# A nanobody against a divalent cation transporter

The starting design is a nanobody that rests all three CDR loops and part of its framework against a Roseobacteraceae divalent cation transporter, or possibly one domain of it.

Target: MPYAAFTTLHDAQLARDLARTVVKERLAACVQIGQVTSVFRWDGAVQEEPEFRLLFKTSAEALPNLKARALSDHPYDEPAFWAVEMDTGSDSFFDWIHTETKG

Starting binder: QVQLVETGGGLVQPGGSLKLSCAASGSISSFRWMGWYRQAPGKQRELVATMSNNGRIVSEDSVKGRFTISRDNAKNTVYLQMNSLKPEDTAVYYCNAVGGSFHPLQYWGQGTQVTVSS

Here is the predicted structure of the unmutated complex.
């Protein structure tokens, strides 16, 4: 079963480096990188900060190692990492995710 | 309270070398990533090189092969050895360390000037 997994971080080059690493190591078939604005409460106030969101397209088999790598390389003290199962998708896309995340 | 203090900047001729140092002090035990950004006049601040506490390095392509980042984790210190300096390396160099829970918390030094001119 494929998964969409996510993390966010502050720097474009670190985002690209992590994305390239996980694809090269077959931990994800694809990583999309998007610039987002994060809005959150910190230090008594609502803050707005630019971030980069990584969307990893991966398999159930690769997900534990993907999580470990993303957490290990992440610049924050406590990274946000989360994943959702892909409930449905085209067969060839799911087959491709499985093929590209085979160890 | 976290303070980052840079040293080692200065004026150097093209082709010369400088070594920057940045020591972190205050209520910290370590940072996962420490590194260097630079800002030239009229330009946005850009990453130069950054290094994780387990030795992973990310650096800008234009400095690869010329600049070497290293860390002494016991001293909470990051270094940037800059060789083969070019006039386009002229900038204020800022030490950076990153932390935070679920969102970024960045710490910056005051900056040190590097000027490369004949």

Numbering is sequential along each chain and follows no antibody scheme. Binder CDR1 hydrogen-bonds to the target backbone between Leu71 and Tyr76, CDR2 meets target Asp17 and Asp73, and CDR3 spreads across target His10, Phe40, Trp42 and the loop around Glu78.

All structures and outcomes here are computed predictions, untested by experiment. Each round makes swaps in the best design so far, which changes only when a variant beats it.

## CDR contacts along the target's acidic surface

Round 1 swaps Arg56 to Thr and Ser101 to His. The arginine forms salt bridges with target Asp17 and Asp73 and a hydrogen bond with Thr21, while the serine bonds to target Glu78. The variant is predicted to bind less strongly. Thr56 hydrogen-bonds to target Asp73 and His101 to target Glu78, but the salt bridges are gone, a plausible cost on an acidic surface.

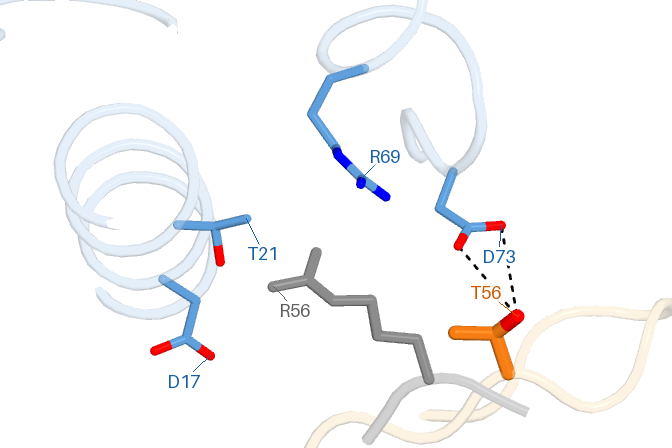
Arg56 to Thr near target Asp17, Thr21, Arg69 and Asp73, with the old side chain gray, the new one orange and target residues blue. In every panel, a dashed line is a polar contact in that particular model; the text goes by what most predictions agree on, which may be fewer bonds.

Round 2 swaps Arg32 to Lys, Val58 to Phe and Pro104 to Ala. On the target, the arginine bonds to the backbone of Leu71, Ser72, His74 and Tyr76, the valine touches Asp17, and the proline lies against His10, Glu49, Glu51 and Tyr76. Predicted affinity is compromised. Phe58 reaches target Leu14 and Ala104 adds backbone hydrogen bonds, but Lys32 keeps only the bond to target His74. Lysine lacks arginine's broad fan of donors, which may contribute.

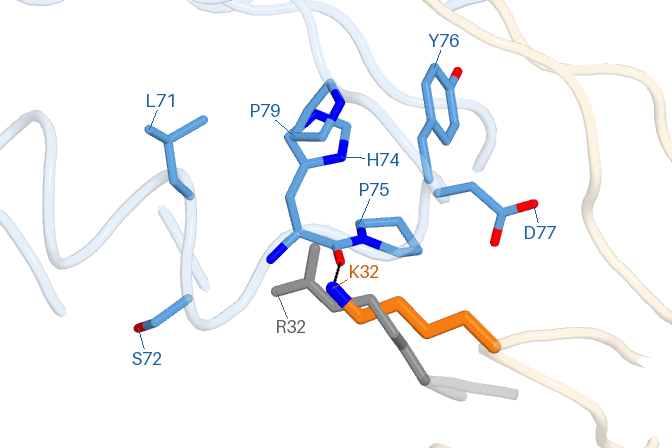
Arg32 to Lys beside the target stretch from Leu71 to Asp77.

Round 3 swaps Asn54 to Met, Gly99 to Ala and Phe102 to Trp. The first two only graze the target, while the phenylalanine lies along target Glu78, Pro79 and Ala80. The set is modelled as affinity-reducing. No reliable pose emerges, so crowding by the larger side chains is only a guess.

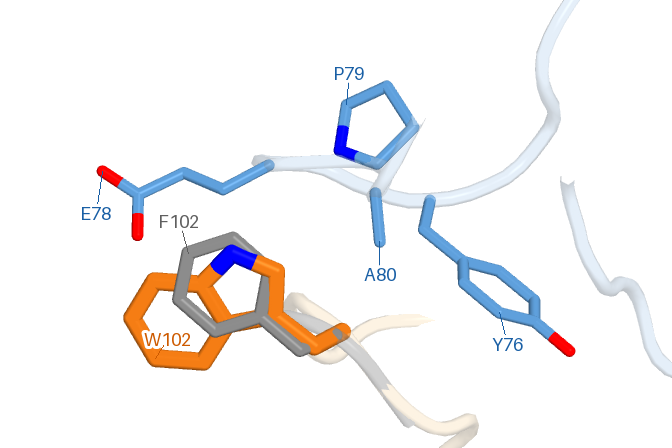
Phe102 to Trp near target Tyr76, Glu78, Pro79 and Ala80.

Round 4 swaps Arg56 to Val, Gly100 to Pro and Leu105 to Pro. The arginine holds its salt bridges, the glycine backbone bonds to target Asp77 and Glu78, and the leucine touches target Trp42. The predicted interaction is far less favorable, and the pose is uncertain. Valine removes a charge, while proline restricts the backbone and lacks an amide hydrogen; any of these could hurt.

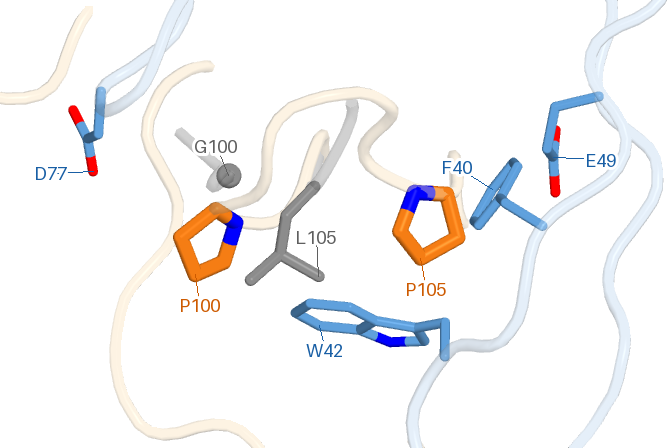
Gly100 to Pro and Leu105 to Pro near target Phe40, Trp42, Glu49 and Asp77.

Round 5 swaps only Pro104 to Ala, removing the ring beside target His10, Glu49, Glu51 and Tyr76. Predicted affinity falls. The alanine backbone bonds to target Glu51, but contact with Glu49 disappears. In this setting, the ring's packing or stiffness seems worth more than the added bond.

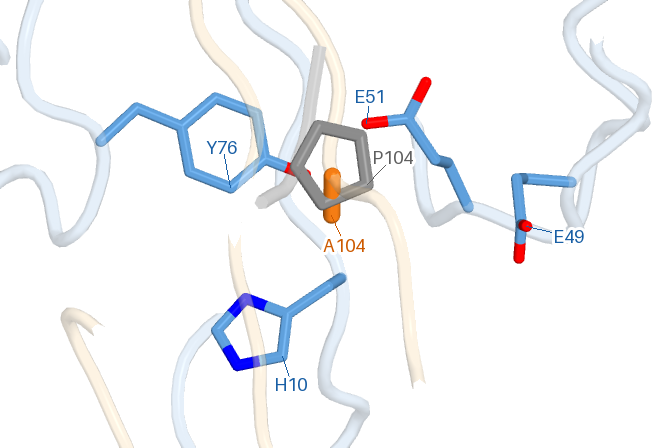
Pro104 to Ala among target His10, Glu49, Glu51 and Tyr76.

Round 6 swaps Ser59 to Arg and Ser101 to Glu. The first serine skims target Gln13, and the second bonds to target Glu78. The variant is expected to bind much less strongly. Repulsion between the glutamates is plausible, though there is no dependable pose to show it.

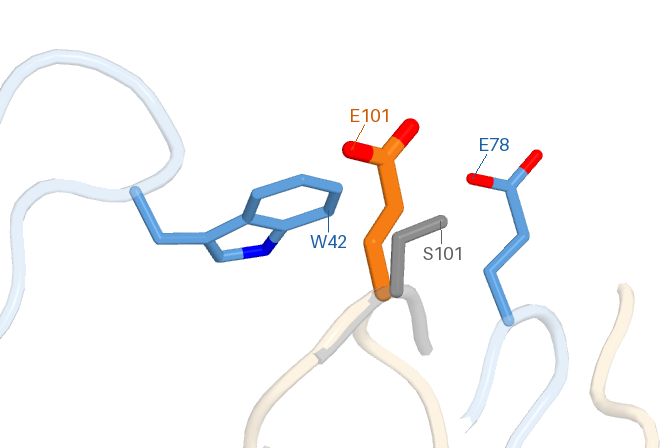
Ser101 to Glu near target Trp42 and Glu78.

## Around target Pro75, His10 and Trp42

Round 7 swaps Arg32 to Lys, Trp33 to Ser and Val58 to Phe. The old residues meet the target at the backbone around His74, at Pro75 and at Asp17, respectively. Predicted affinity is greatly improved, and this becomes the best design so far. Lys32 rests on target Tyr76, Ser33 makes little contact, and Phe58 covers target Leu14, Asp73, His74 and Pro75. Since the lysine and phenylalanine also appear in the losing round 2, context matters: removing the bulky tryptophan may let the new ring reach target Pro75.

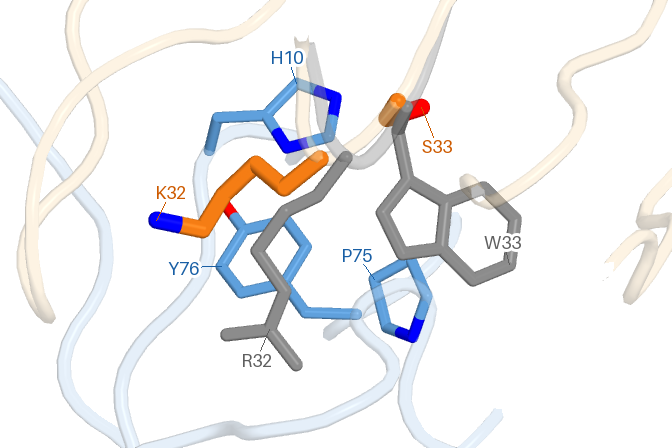
Arg32 to Lys and Trp33 to Ser near target His10, Pro75 and Tyr76, with the old binder laid onto the new pose.

Round 8 swaps Ser101 to Gly, where the serine now only brushes target Trp42. The swap is computed to reduce affinity. Glycine makes the same faint contact, so contacts offer no explanation; a floppier loop is one possibility.

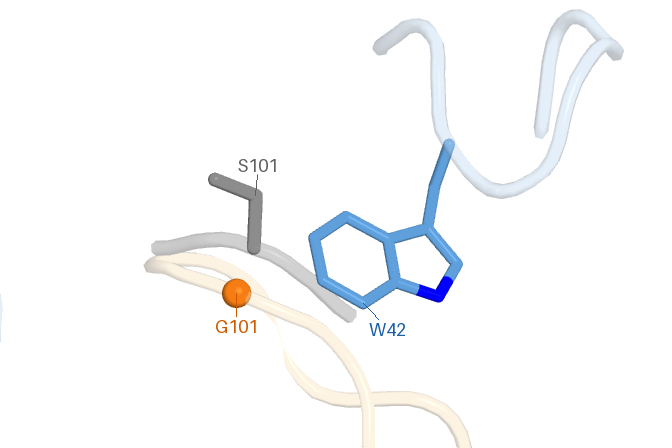
Ser101 to Gly beside target Trp42.

Round 9 swaps Ile28 to Val, Ser101 to Lys and Tyr107 to Trp. The isoleucine sits against target Trp42 and Asp43, the serine grazes that tryptophan, and the tyrosine hydrogen-bonds to it. The prediction shows essentially no effect, and the swaps are not kept. Val28 and Trp107 make no lasting contact, while Lys101 forms a salt bridge with target Glu78, so gains and losses may cancel.

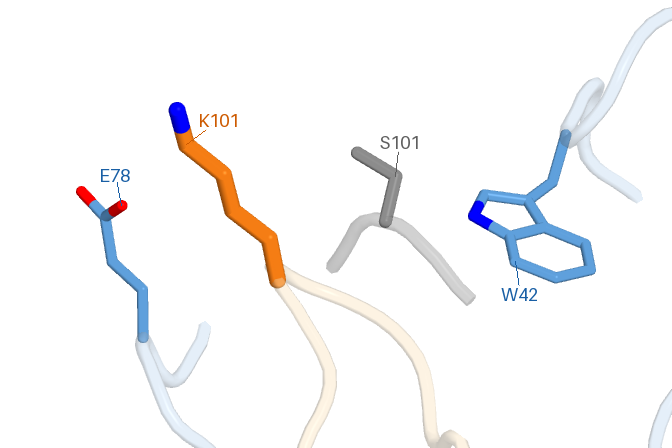
Ser101 to Lys near target Trp42 and Glu78.

Round 10 swaps Val98 to Ile and Pro104 to Ala. The valine touches target His10 and Tyr76, and the proline touches target His10 and Glu51. Predicted affinity rises, and both swaps carry forward. The partners stay the same, but the Ala104 backbone now bonds to target Glu51. Alanine alone loses in round 5, so the larger isoleucine or the rearranged interface may make the difference.

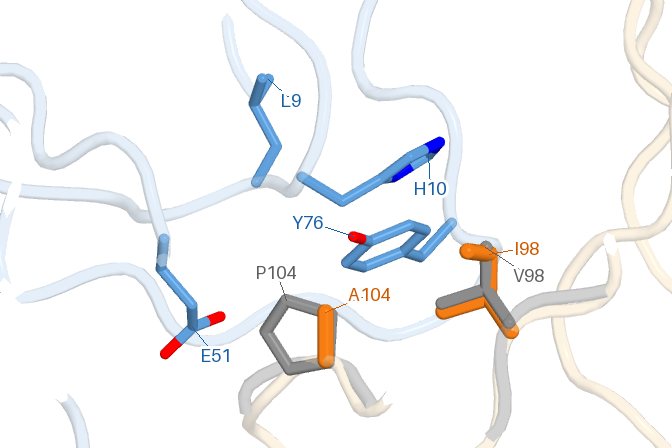
Val98 to Ile and Pro104 to Ala near target Leu9, His10, Glu51 and Tyr76.

Round 11 swaps Ile28 to Lys, Gly99 to Met and Leu105 to Asn. All three border target Trp42, the glycine only faintly; the isoleucine also meets target Asp43, and the leucine target Gln47 and Glu49. The variant is predicted to bind far less strongly. Lys28 and Met99 find no stable partner, while Asn105 stays on target Trp42 and bonds to Gln47. Poorer hydrophobic cover of the tryptophan may be responsible.

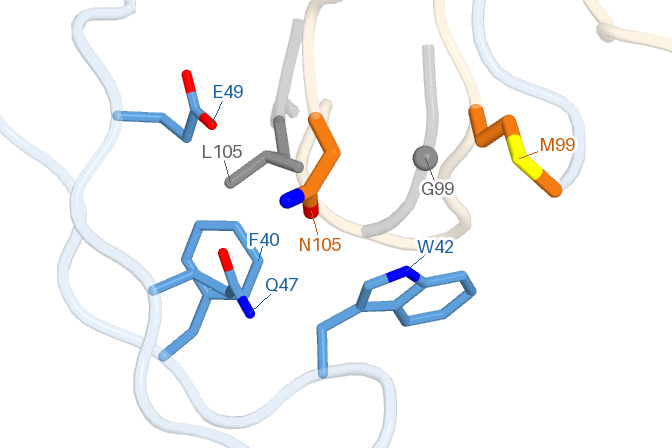
Leu105 to Asn and Gly99 to Met near target Phe40, Trp42, Gln47 and Glu49.

## The target stretch from Leu71 to Asp77

Round 12 swaps Lys32 to Leu, where the lysine lies against target Tyr76. Modelled affinity is severely compromised. Leucine keeps that contact, but binder Asn54 and Arg56 lose hydrogen bonds to target Asp77 and Leu71, respectively. Lysine's charge or slender shape may support this polar network.

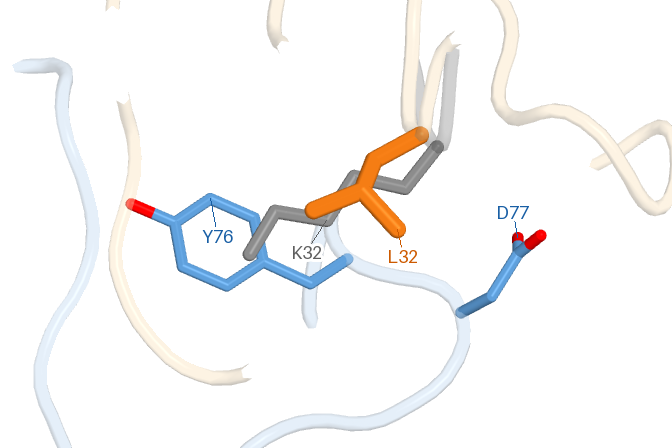
Lys32 to Leu beside target Tyr76 and Asp77.

Round 13 swaps Ile28 to Trp, Phe58 to His and Gly100 to Ile. On the target, the isoleucine meets Trp42 and Asp43, the phenylalanine covers Leu14 and Asp73 through Pro75, and the glycine skims Phe40 and Trp42. The combination is predicted to be affinity-reducing. Trp28 has no consistent contact, Ile100 adds little, and His58 packs less widely despite bonding to the target Asp73 backbone. Lost packing is a likely cause.

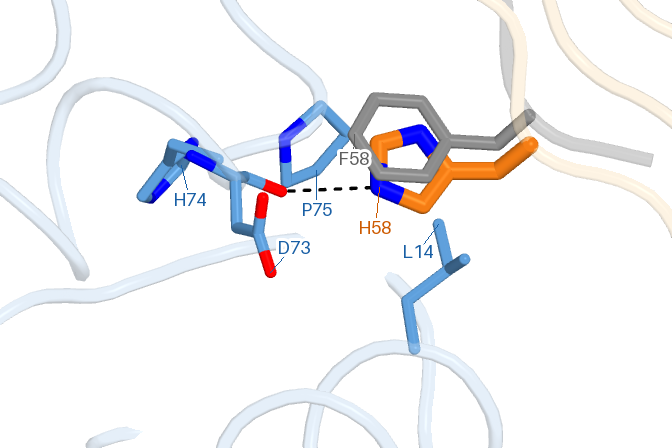
Phe58 to His near target Leu14, Asp73, His74 and Pro75.

Round 14 swaps Ser52 to Thr and Arg56 to Glu. The serine bonds to target Asp77. The arginine by now bonds to the target backbone at Leu71, His74 and Tyr76, much as binder Arg32 does in the starting design. The computed effect is strongly unfavorable. These bonds vanish, and Glu56 sits near target Asp73. A carboxylate cannot donate hydrogen bonds to carbonyls, and it probably repels the aspartate too.

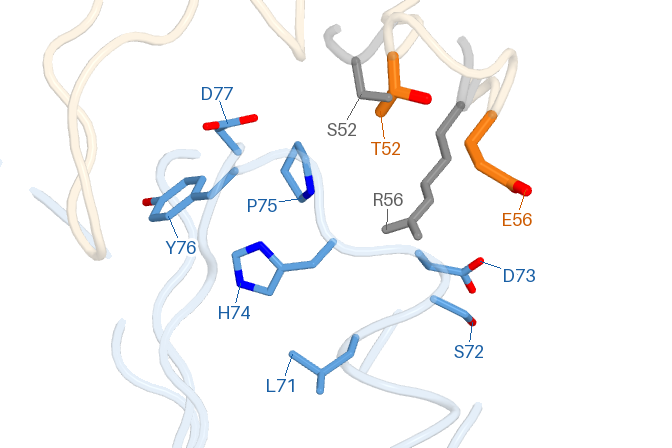
Arg56 to Glu and Ser52 to Thr along target Leu71 through Asp77.

## The target's Trp42 face and neighboring contacts

Round 15 swaps Leu105 to Tyr, where the leucine touches target Trp42, Gln47 and Glu49. Predicted affinity rises, and the swap joins the best design so far. Tyrosine keeps those partners and reaches target Phe40, suggesting that a broad ring suits this aromatic patch. Binder Arg56 also gains a salt bridge with target Asp77.

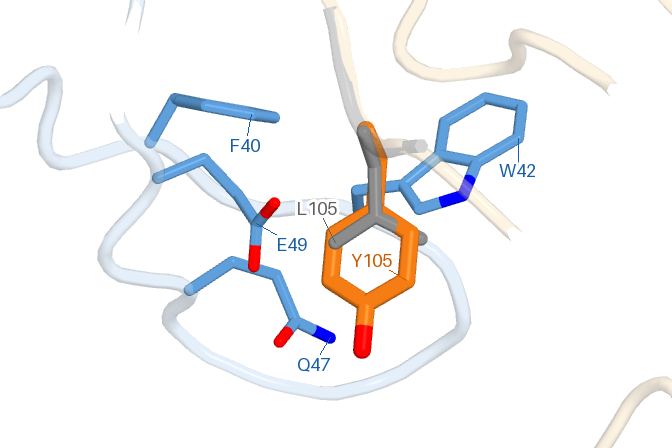
Leu105 to Tyr against target Phe40, Trp42, Gln47 and Glu49.

Round 16 swaps Lys32 to Arg, Arg56 to Tyr and Gly99 to Arg. Beforehand, the lysine touches target Tyr76, the arginine holds the target backbone and Asp77, and the glycine grazes target Trp42. The variant is expected to bind much less strongly. The pose shifts: Arg32 takes the backbone site, Tyr56 bonds to target Asp17, and Arg99 pairs with target Asp77. These gains apparently cannot offset the losses, which include binder Ile28 leaving target Trp42 and Asp43.

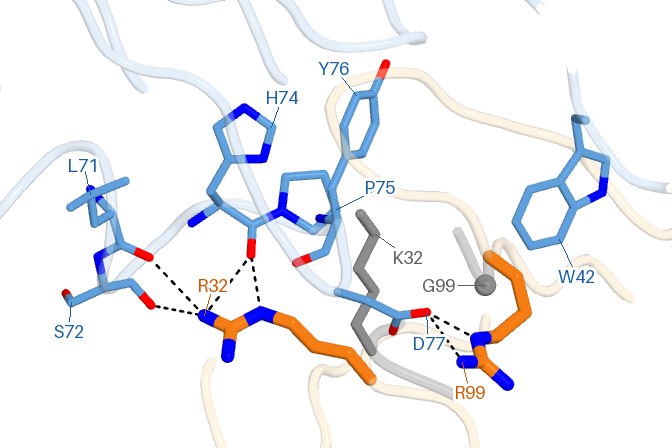
Lys32 to Arg and Gly99 to Arg near target Trp42, His74, Tyr76 and Asp77, with the old binder laid onto the new pose.

Round 17 swaps Thr50 to Asn and Tyr105 to Arg. The threonine brushes target Leu14, and the tyrosine covers target Phe40, Trp42, Gln47 and Glu49. Predicted affinity is compromised. Asn50 settles against target Leu14, and Arg105 keeps the tyrosine's partners, adding a hydrogen bond to Gln47 and a salt bridge with Glu49. Binder Phe58, however, loses target Asp73 and His74. Aromatic packing may be worth more here than extra polar bonds.

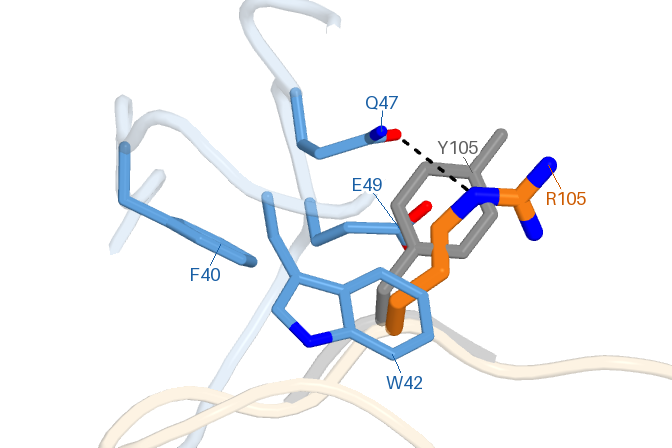
Tyr105 to Arg against target Phe40, Trp42, Gln47 and Glu49.

Round 18 swaps Gly99 to Pro, where the glycine scarcely reaches target Trp42. The predicted effect is strongly unfavorable. Proline rests against the tryptophan, but binder Ile28, Lys32 and Asn54 lose interactions with target Asp43, Tyr76 and Asp77, respectively. Glycine probably permits a backbone shape that keeps the other loops seated.

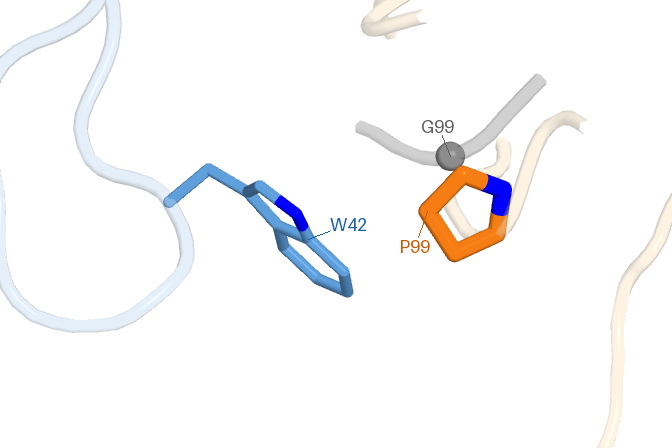
Gly99 to Pro beside target Trp42.

## What the target wants

The best design overall comes from round 15 and is predicted to bind far better than the start, with a confidently modelled interface. It carries Arg32 to Lys, Trp33 to Ser, Val58 to Phe, Val98 to Ile, Pro104 to Ala and Leu105 to Tyr.

Final binder: QVQLVETGGGLVQPGGSLKLSCAASGSISSFKSMGWYRQAPGKQRELVATMSNNGRIFSEDSVKGRFTISRDNAKNTVYLQMNSLKPEDTAVYYCNAIGGSFHAYQYWGQGTQVTVSS

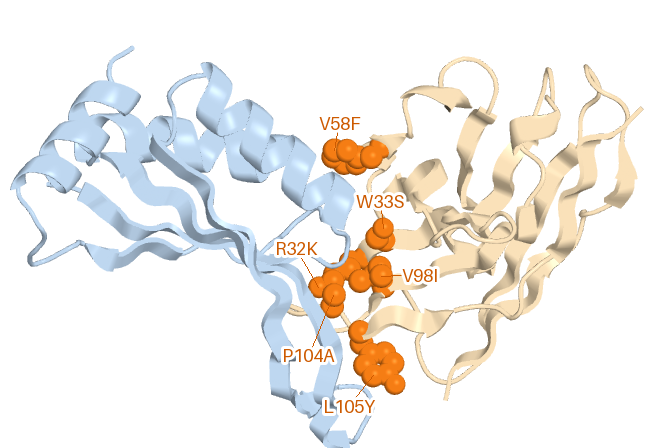
The final complex, with the target pale blue, the binder pale orange and side chains that differ from the start as orange spheres.

The predictions favor aromatic binder residues on two patches: Phe58 over target Leu14 and Pro75, accompanied by a small residue at binder position 33, and Tyr105 over target Phe40 and Trp42. They favor donors and positive charge along target Leu71 through Asp77, supplied by binder Arg56, Ser52 and Asn54, with Lys32 alongside. Binder Ile98 and Ala104 work as a pair around target His10 and Glu51, while binder Ile28 and Tyr107 help hold target Trp42.

Single swaps in the binder argue against leucine at 32, proline at 99 and glycine at 101. Every variant that replaces Arg56 or Gly99 is also predicted to bind worse, although most carry other swaps. The predictions therefore favor keeping both, keeping acidic side chains away from the target's carboxylates, and avoiding new contacts that unseat neighboring loops.